Side-chain substitutions in a minibinder for a sterol-binding protein

The target was a sterol-binding protein from Bacillota, or possibly one domain of it.

Target sequence: MPDLNRIFAELHQKLEAAPDRWKETEISCQFDLSGEGGGTYHLVLAGGRADVGPGAPDAPKVTLSMAADAFERMLGGQLNPTAAFMSGQLKIQGDMGMAMKLQGLLQ

Starting binder sequence: SNEEAEEKLEELLETFEENMKKFFEAFIKEFGIDASDEDFKEQMLDQFKDALEEVVEEFKEKYPDAKDEEVDDEEDEAYANVKEILRNYANN

Modelled complex:
Amino acid sequence: MPDLNRIFAELHQKLEAAPDRWKETEISCQFDLSGEGGGTYHLVLAGGRADVGPGAPDAPKVTLSMAADAFERMLGGQLNPTAAFMSGQLKIQGDMGMAMKLQGLLQ
Amino acid sequence: SNEEAEEKLEELLETFEENMKKFFEAFIKEFGIDASDEDFKEQMLDQFKDALEEVVEEFKEKYPDAKDEEVDDEEDEAYANVKEILRNYANN
Repeated sequence: MPDLNRIFAELHQKLEAAPDRWKETEISCQFDLSGEGGGTYHLVLAGGRADVGPGAPDAPKVTLSMAADAFERMLGGQLNPTAAFMSGQLKIQGDMGMAMKLQGLLQ
Repeated sequence: SNEEAEEKLEELLETFEENMKKFFEAFIKEFGIDASDEDFKEQMLDQFKDALEEVVEEFKEKYPDAKDEEVDDEEDEAYANVKEILRNYANN
């Protein structure tokens, strides 16, 4: 069972460790992660600040939906994000270009 | 069963092609890329080929009753379709 609070805290730390990669980037993303251990999470990049944690953001520009265990595999390098999208395991609603920028930042 | 596996493979590959088009169109729009750029199309084709191989490998693990030759034939056809779709973006 994935520990999403820990996973998103690690994502937040990764972003804070390399601010030059994203400090001029604006992203408002909601994660709807289903199944056991799932939940709703946000990742918002604005004004040179990163806000990452549980709960939905105000008016997300993009929403990413997938099973929580698949999300864990994707971040662990065991599921190719492009393959996940192509197969329908990852669903993207809203600004798909923003999702692509986010994928590049999280590599 | 092989018959169930064939139906699921067809559904999977249809989804793959639909999502590949969405991905490609979103990518060129977001990054301002010339869709007729041959180096870019080659890079995208390589990425889509890798994704297709992973999707099919996952399918084979989930449906071990599927006949390898039939799955490989469907994969080859799907890849040919991807190449044709990307080629059709050459008109601008």

All structures were generated by a model, and the effects on binding were predicted from those interfaces rather than measured.

Round 1 introduced L12Q and F27I into the binder, and predicted recognition of the target was far poorer. In the binder's first helix, L12 had rested on target S87 and F27 on target M100. The variant could not be placed reliably on the target. Losing hydrophobic surface at either site may have been responsible, and the starting design remained the baseline.

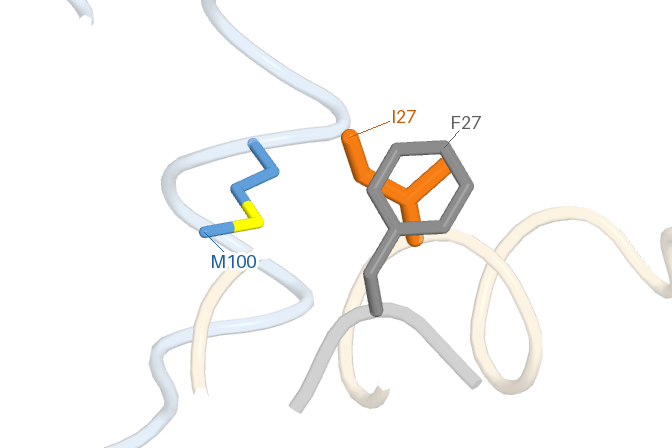
F27I near target M100, with the old side chain in gray, the new one in orange and target residues in blue. Dashes in these pictures mark polar contacts in a single prediction; a bond that most other predictions lack is treated as absent in the text.

Round 2 made the M20A, F23L and Q47L variant, a keeper predicted to bind better. A20 still reached target M86, while L23 lay against target M96 instead of F85, M86 and M100. In the second helix, L47 settled onto target T82, which glutamine had only grazed. Leucine can cover a threonine's methyl group, a plausible gain, though no substitution was tested alone. All three entered the baseline.

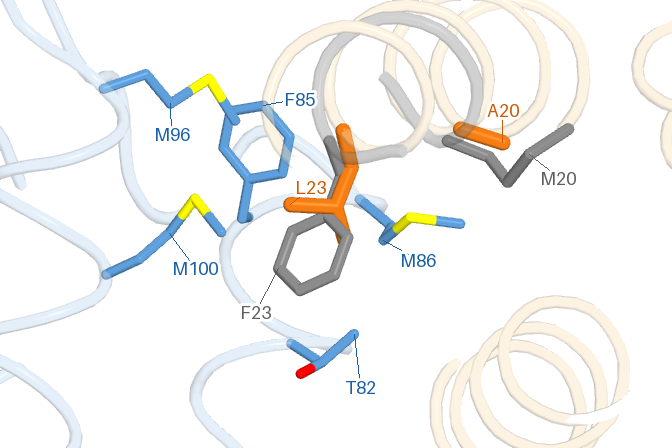
F23L and M20A with target F85, M86, M96 and M100.

Round 3 tried L12F and F27E, flagged as probably far looser than the baseline. F12 lost leucine's contact with target S87. E27 still met target M100, but placing a carboxylate against a nonpolar methionine was probably costly.

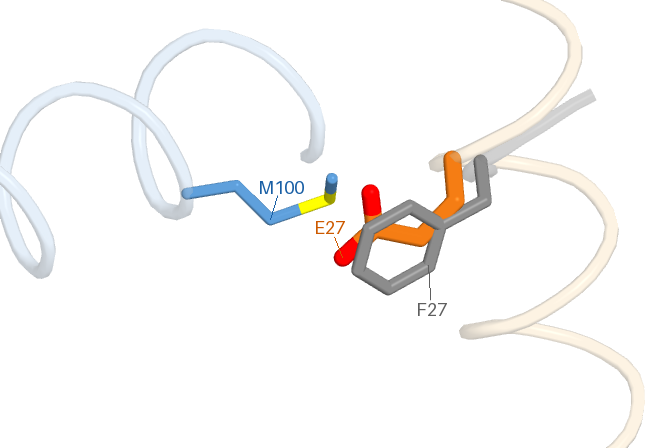
F27E beside target M100.

Round 4 combined T15N, E54Q and V55Y, and predicted affinity declined steeply. T15 had skimmed target M86, S87 and G88, E54 had leaned on target N80, and V55 had covered target A83 and S87. No dependable bound arrangement emerged. Tyrosine may have been too bulky for the valine's place.

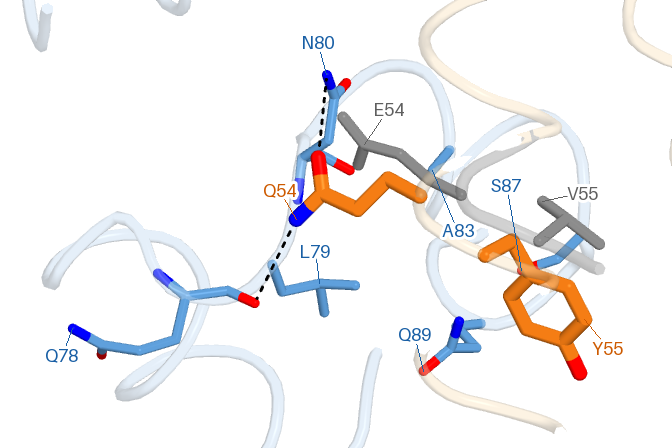
E54Q and V55Y with target N80, A83 and S87.

Round 5 tested E30R and F48D, which were predicted to bind far worse than the baseline. The model found no convincing complex. E30 had lain on target G97, near the like-charged D95, so reversing its charge was not obviously harmful. F48 had pressed on target M86, and a short, charged aspartate seemed a poor replacement there.

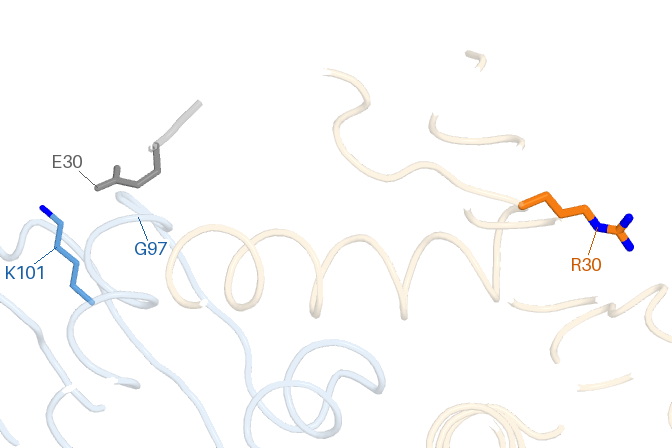
E30R overlaid on the earlier design's pose, with target G97 and K101.

Round 6 brought L47V and E58R, and predicted recognition was much poorer. The shorter V47 hardly reached target T82. R58 kept the hydrogen bond to target Q89 but brought a positive charge close to target R73. Both lost packing and repulsion could have contributed.

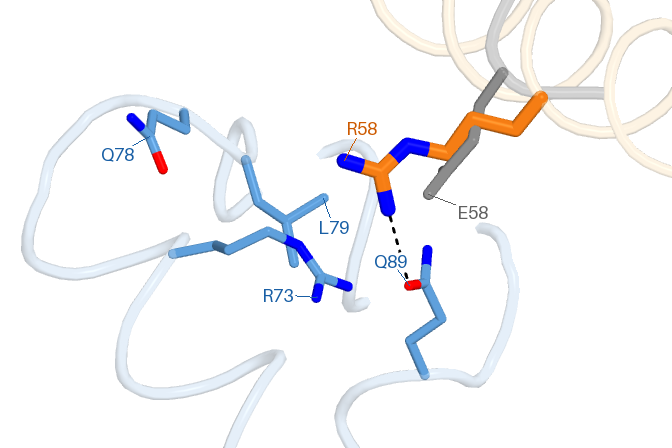
E58R with target R73 and Q89.

Round 7 made the N19R, F48Q and A51S variant, dropped because it was predicted to bind far worse. N19 had hydrogen-bonded to the backbone of target F85 and nestled against F85 and M86. F48 had covered target M86, and A51 had fitted against target T82 and A83. The variant's placement was uncertain, but making two nonpolar contacts polar plausibly hurt.

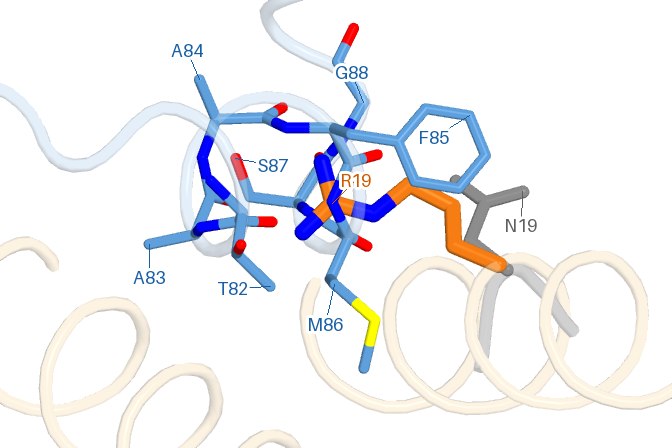
N19R overlaid on the earlier design's pose, near target F85, M86 and S87.

Round 8 tried N19Q and F31L, flagged as probably looser than the baseline. Q19 preserved the backbone hydrogen bond to target F85 and the packing on F85 and M86. L31 lost only a glancing contact with target M100. These small differences did not clearly explain the decline.

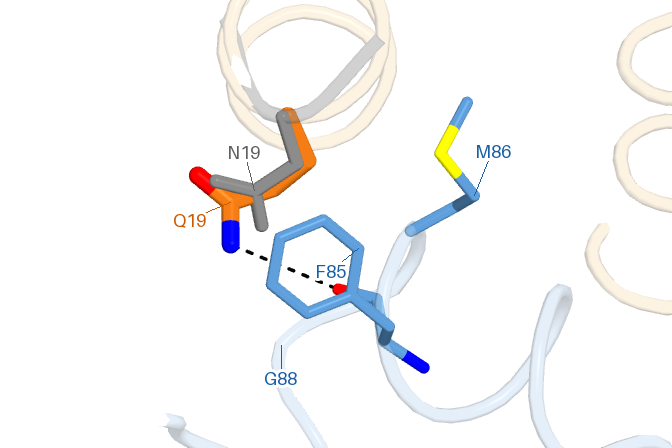
N19Q with target F85, M86 and G88.

Round 9 paired L12H with E54H, and predicted affinity fell sharply. H54 touched target A83 as well as N80, but H12 no longer held target S87, and binder V55 slipped off A83. An added contact at one position evidently did not guarantee a better interface.

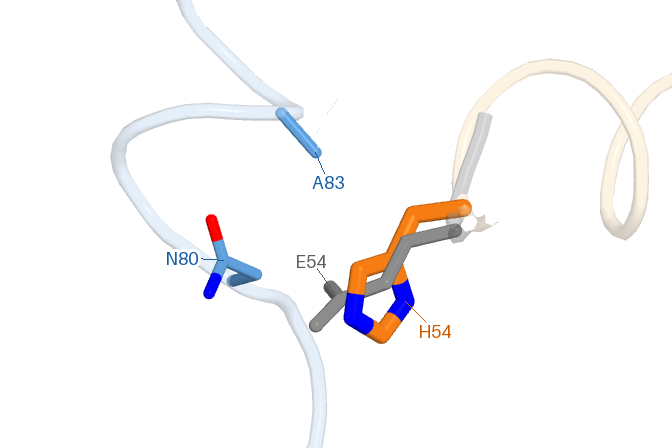
E54H with target N80 and A83.

Round 10 tested F16Y, L23I and A26I, which were expected to bind worse than the baseline. Y16 kept the packing and backbone-to-backbone hydrogen bond with target M86. I23 moved from target M96 to F85 and M86, and I26 reached target M100 in addition to M96. Binder F31 gained target G97 and K101, while A20 lost M86 and E30 lost G97. The reshuffling suggested a shifted first helix but identified no single cause.

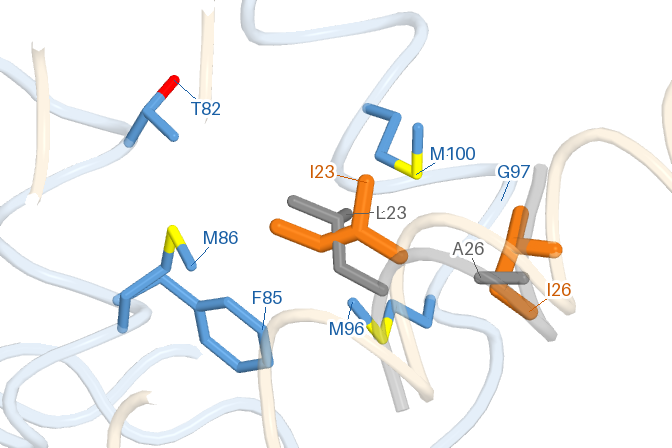
L23I and A26I with target F85, M86, M96 and M100.

Round 11 introduced L47E and E54Y, and predicted recognition was poorer. E47 stayed on target T82 and added a hydrogen bond to it. Y54 left target N80 for L79 and A83, hydrogen-bonding to the backbone of target Q78. The new bonds may not have repaid the cost of stripping water from polar groups.

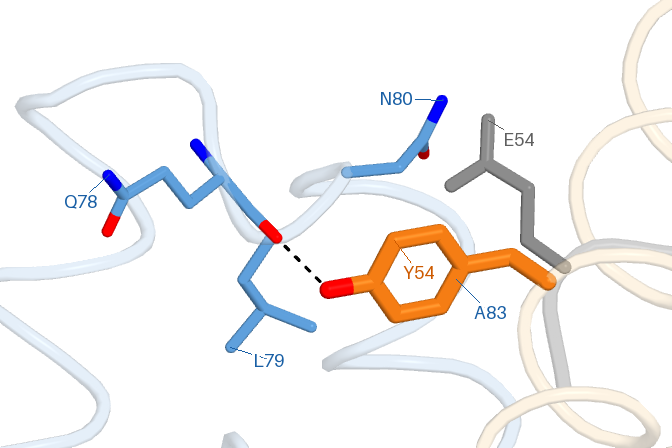
E54Y with target Q78, L79, N80 and A83.

Round 12 made the K41L, D46E and E58M variant, with no predicted gain or loss. Positions 41 and 46, in the second helix, made no lasting target contact before or after. M58 traded the hydrogen bond to target Q89 for packing on target L79, suggesting that the bond was replaceable. The baseline was retained.

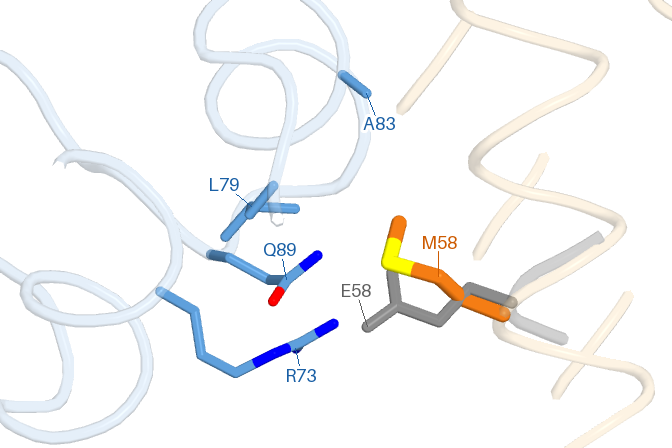
E58M with target L79 and Q89.

Round 13 tried A5I, E53K and N88E, flagged as probably indistinguishable from the baseline. These positions, one in each binder helix, had no persistent target contact in either form, which likely explained why even a charge reversal was tolerated. None was carried forward.

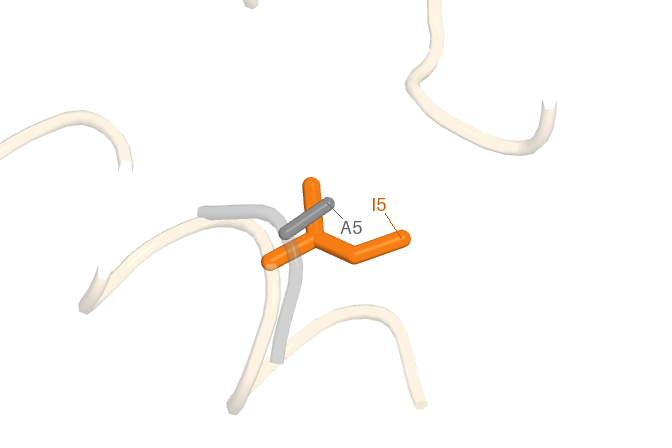
A5I, with no target residue close enough to be drawn.

Round 14 combined L12N and T15Q, and predicted affinity declined greatly. Q15 turned a light touch into packing on target S87 and G88, but N12 lost S87. Every replacement of L12, polar or aromatic, had accompanied a large loss. Leucine's particular shape and hydrophobicity probably mattered, although it was never changed alone.

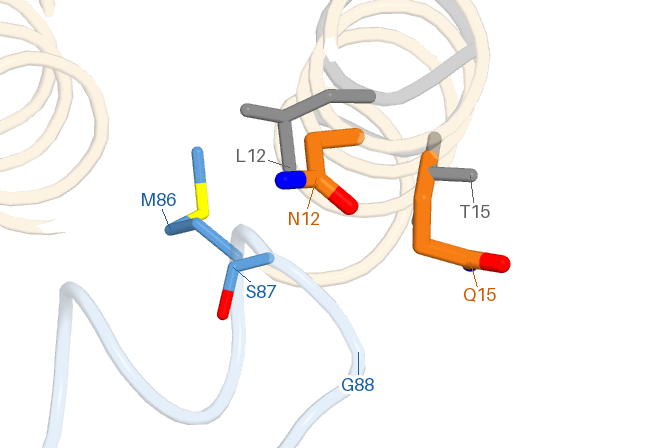
T15Q and L12N with target M86, S87 and G88.

Round 15 tested E54D and V55I, which were predicted to bind better than the baseline. The shorter D54 hydrogen-bonded to target N80, where glutamate had merely packed. I55, larger by one carbon, kept target A83 and S87 and added M86, although binder A20 lost its packing on M86. Either substitution might have refined the fit, and both entered the baseline.

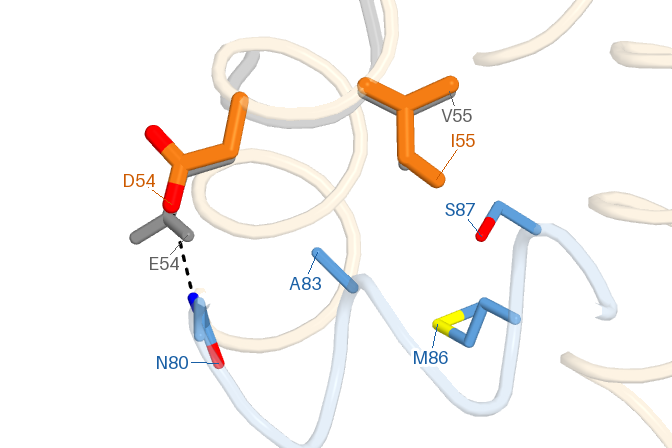
V55I and E54D with target N80, A83, M86 and S87.

Round 16 brought N19W, A20V and E30Q, and predicted recognition was far poorer. No trustworthy complex was obtained. In the baseline, N19 hydrogen-bonded to the backbones of target F85 and M86, A20 brushed M86, and E30 lay on target G97 and formed a salt bridge with target K101. Tryptophan probably could not reproduce the small amide's fit, and neutral glutamine could not form the salt bridge.

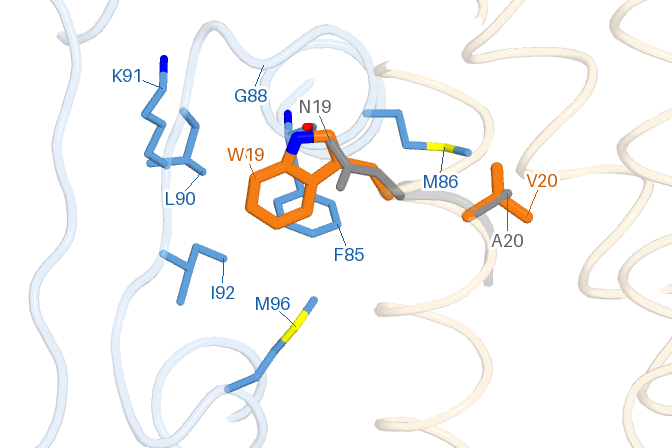
N19W and A20V overlaid on the earlier design's pose, with target F85 and M86.

Round 17 made the F24M and A51G variant, dropped for much worse predicted binding. Position 24 had no stable target contact either way. Without alanine's methyl group, G51 gave up packing on target T82 and A83 and only grazed A83 and M86. Binder L12, L47 and D54 also lost their respective contacts with target S87, T82 and N80. Glycine may have left a gap and loosened the helix.

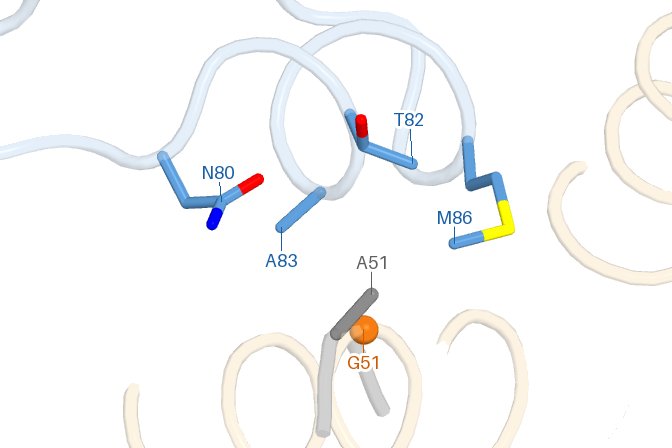
A51G with target N80, T82, A83 and M86.

Round 18 tried F31Y, A51G and Y89G, flagged as probably looser than the baseline. Y31 met target M100 more fully, and loop position 89 of the binder stayed out of contact. G51 again only skimmed the target, while binder L12 lost S87, D54 lost N80 and I55 lost A83. The recurring losses pointed toward the shared A51G substitution.

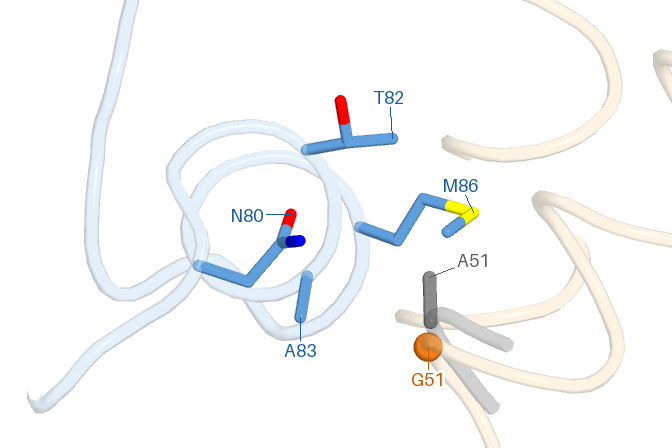
A51G beside target N80, T82, A83 and M86.

Round 19 combined K22W, L23V and E30Q, and predicted affinity dropped substantially. W22 lost lysine's faint contacts with target F85 and M96. V23 lay on target F85, whereas L23 in this baseline had lain on M86. Q30 kept target G97 but lost the salt bridge to K101, one likely contributor to the decline.

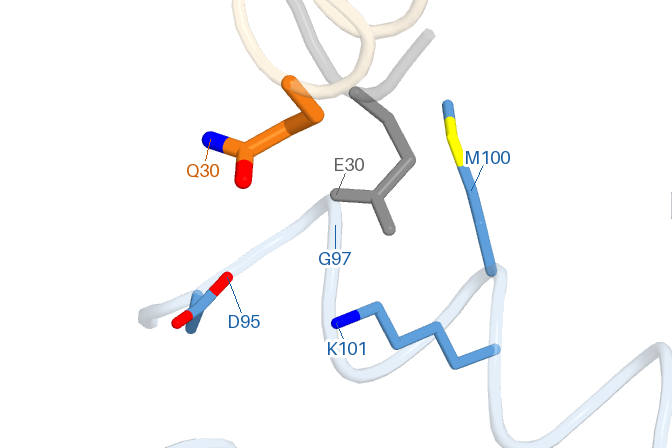
E30Q with target G97 and K101.

The best design overall came from round 15. It carried M20A, F23L, Q47L, E54D and V55I, had a confidently modelled interface, and was predicted to bind far better than the starting design.

Final binder sequence: SNEEAEEKLEELLETFEENAKKLFEAFIKEFGIDASDEDFKEQMLDLFKDALEDIVEEFKEKYPDAKDEEVDDEEDEAYANVKEILRNYANN

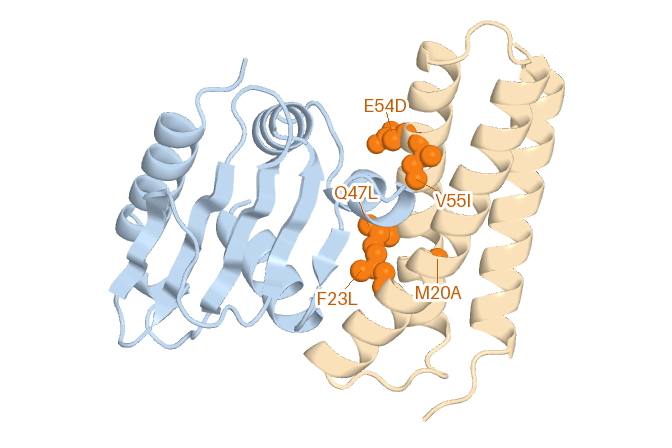
The final complex, with the target in pale blue, the binder in pale orange and side chains that differ from the start as orange spheres.

The predictions favored a closely fitted, mostly nonpolar face on the binder's first two helices. Binder F16, L23, F48 and I55 surrounded target M86, while A26 and F27 covered the target's M96 and M100 patch. Leucine was favored at 12 against target S87 and at 47 against target T82, and a small alanine at 51 against target T82 and A83. The favored polar partners were binder N19 for the target backbone at F85 and M86, E30 for target K101, and D54 for target N80. Position 58 accepted either glutamate or methionine.

The predictions argued against charged or polar replacements for binder L12, F27 and F48, glycine at 51, large aromatics at 12, 19 and 55, and a positive charge near target R73. Because substitutions always came in groups, each of these single-position preferences remained an inference.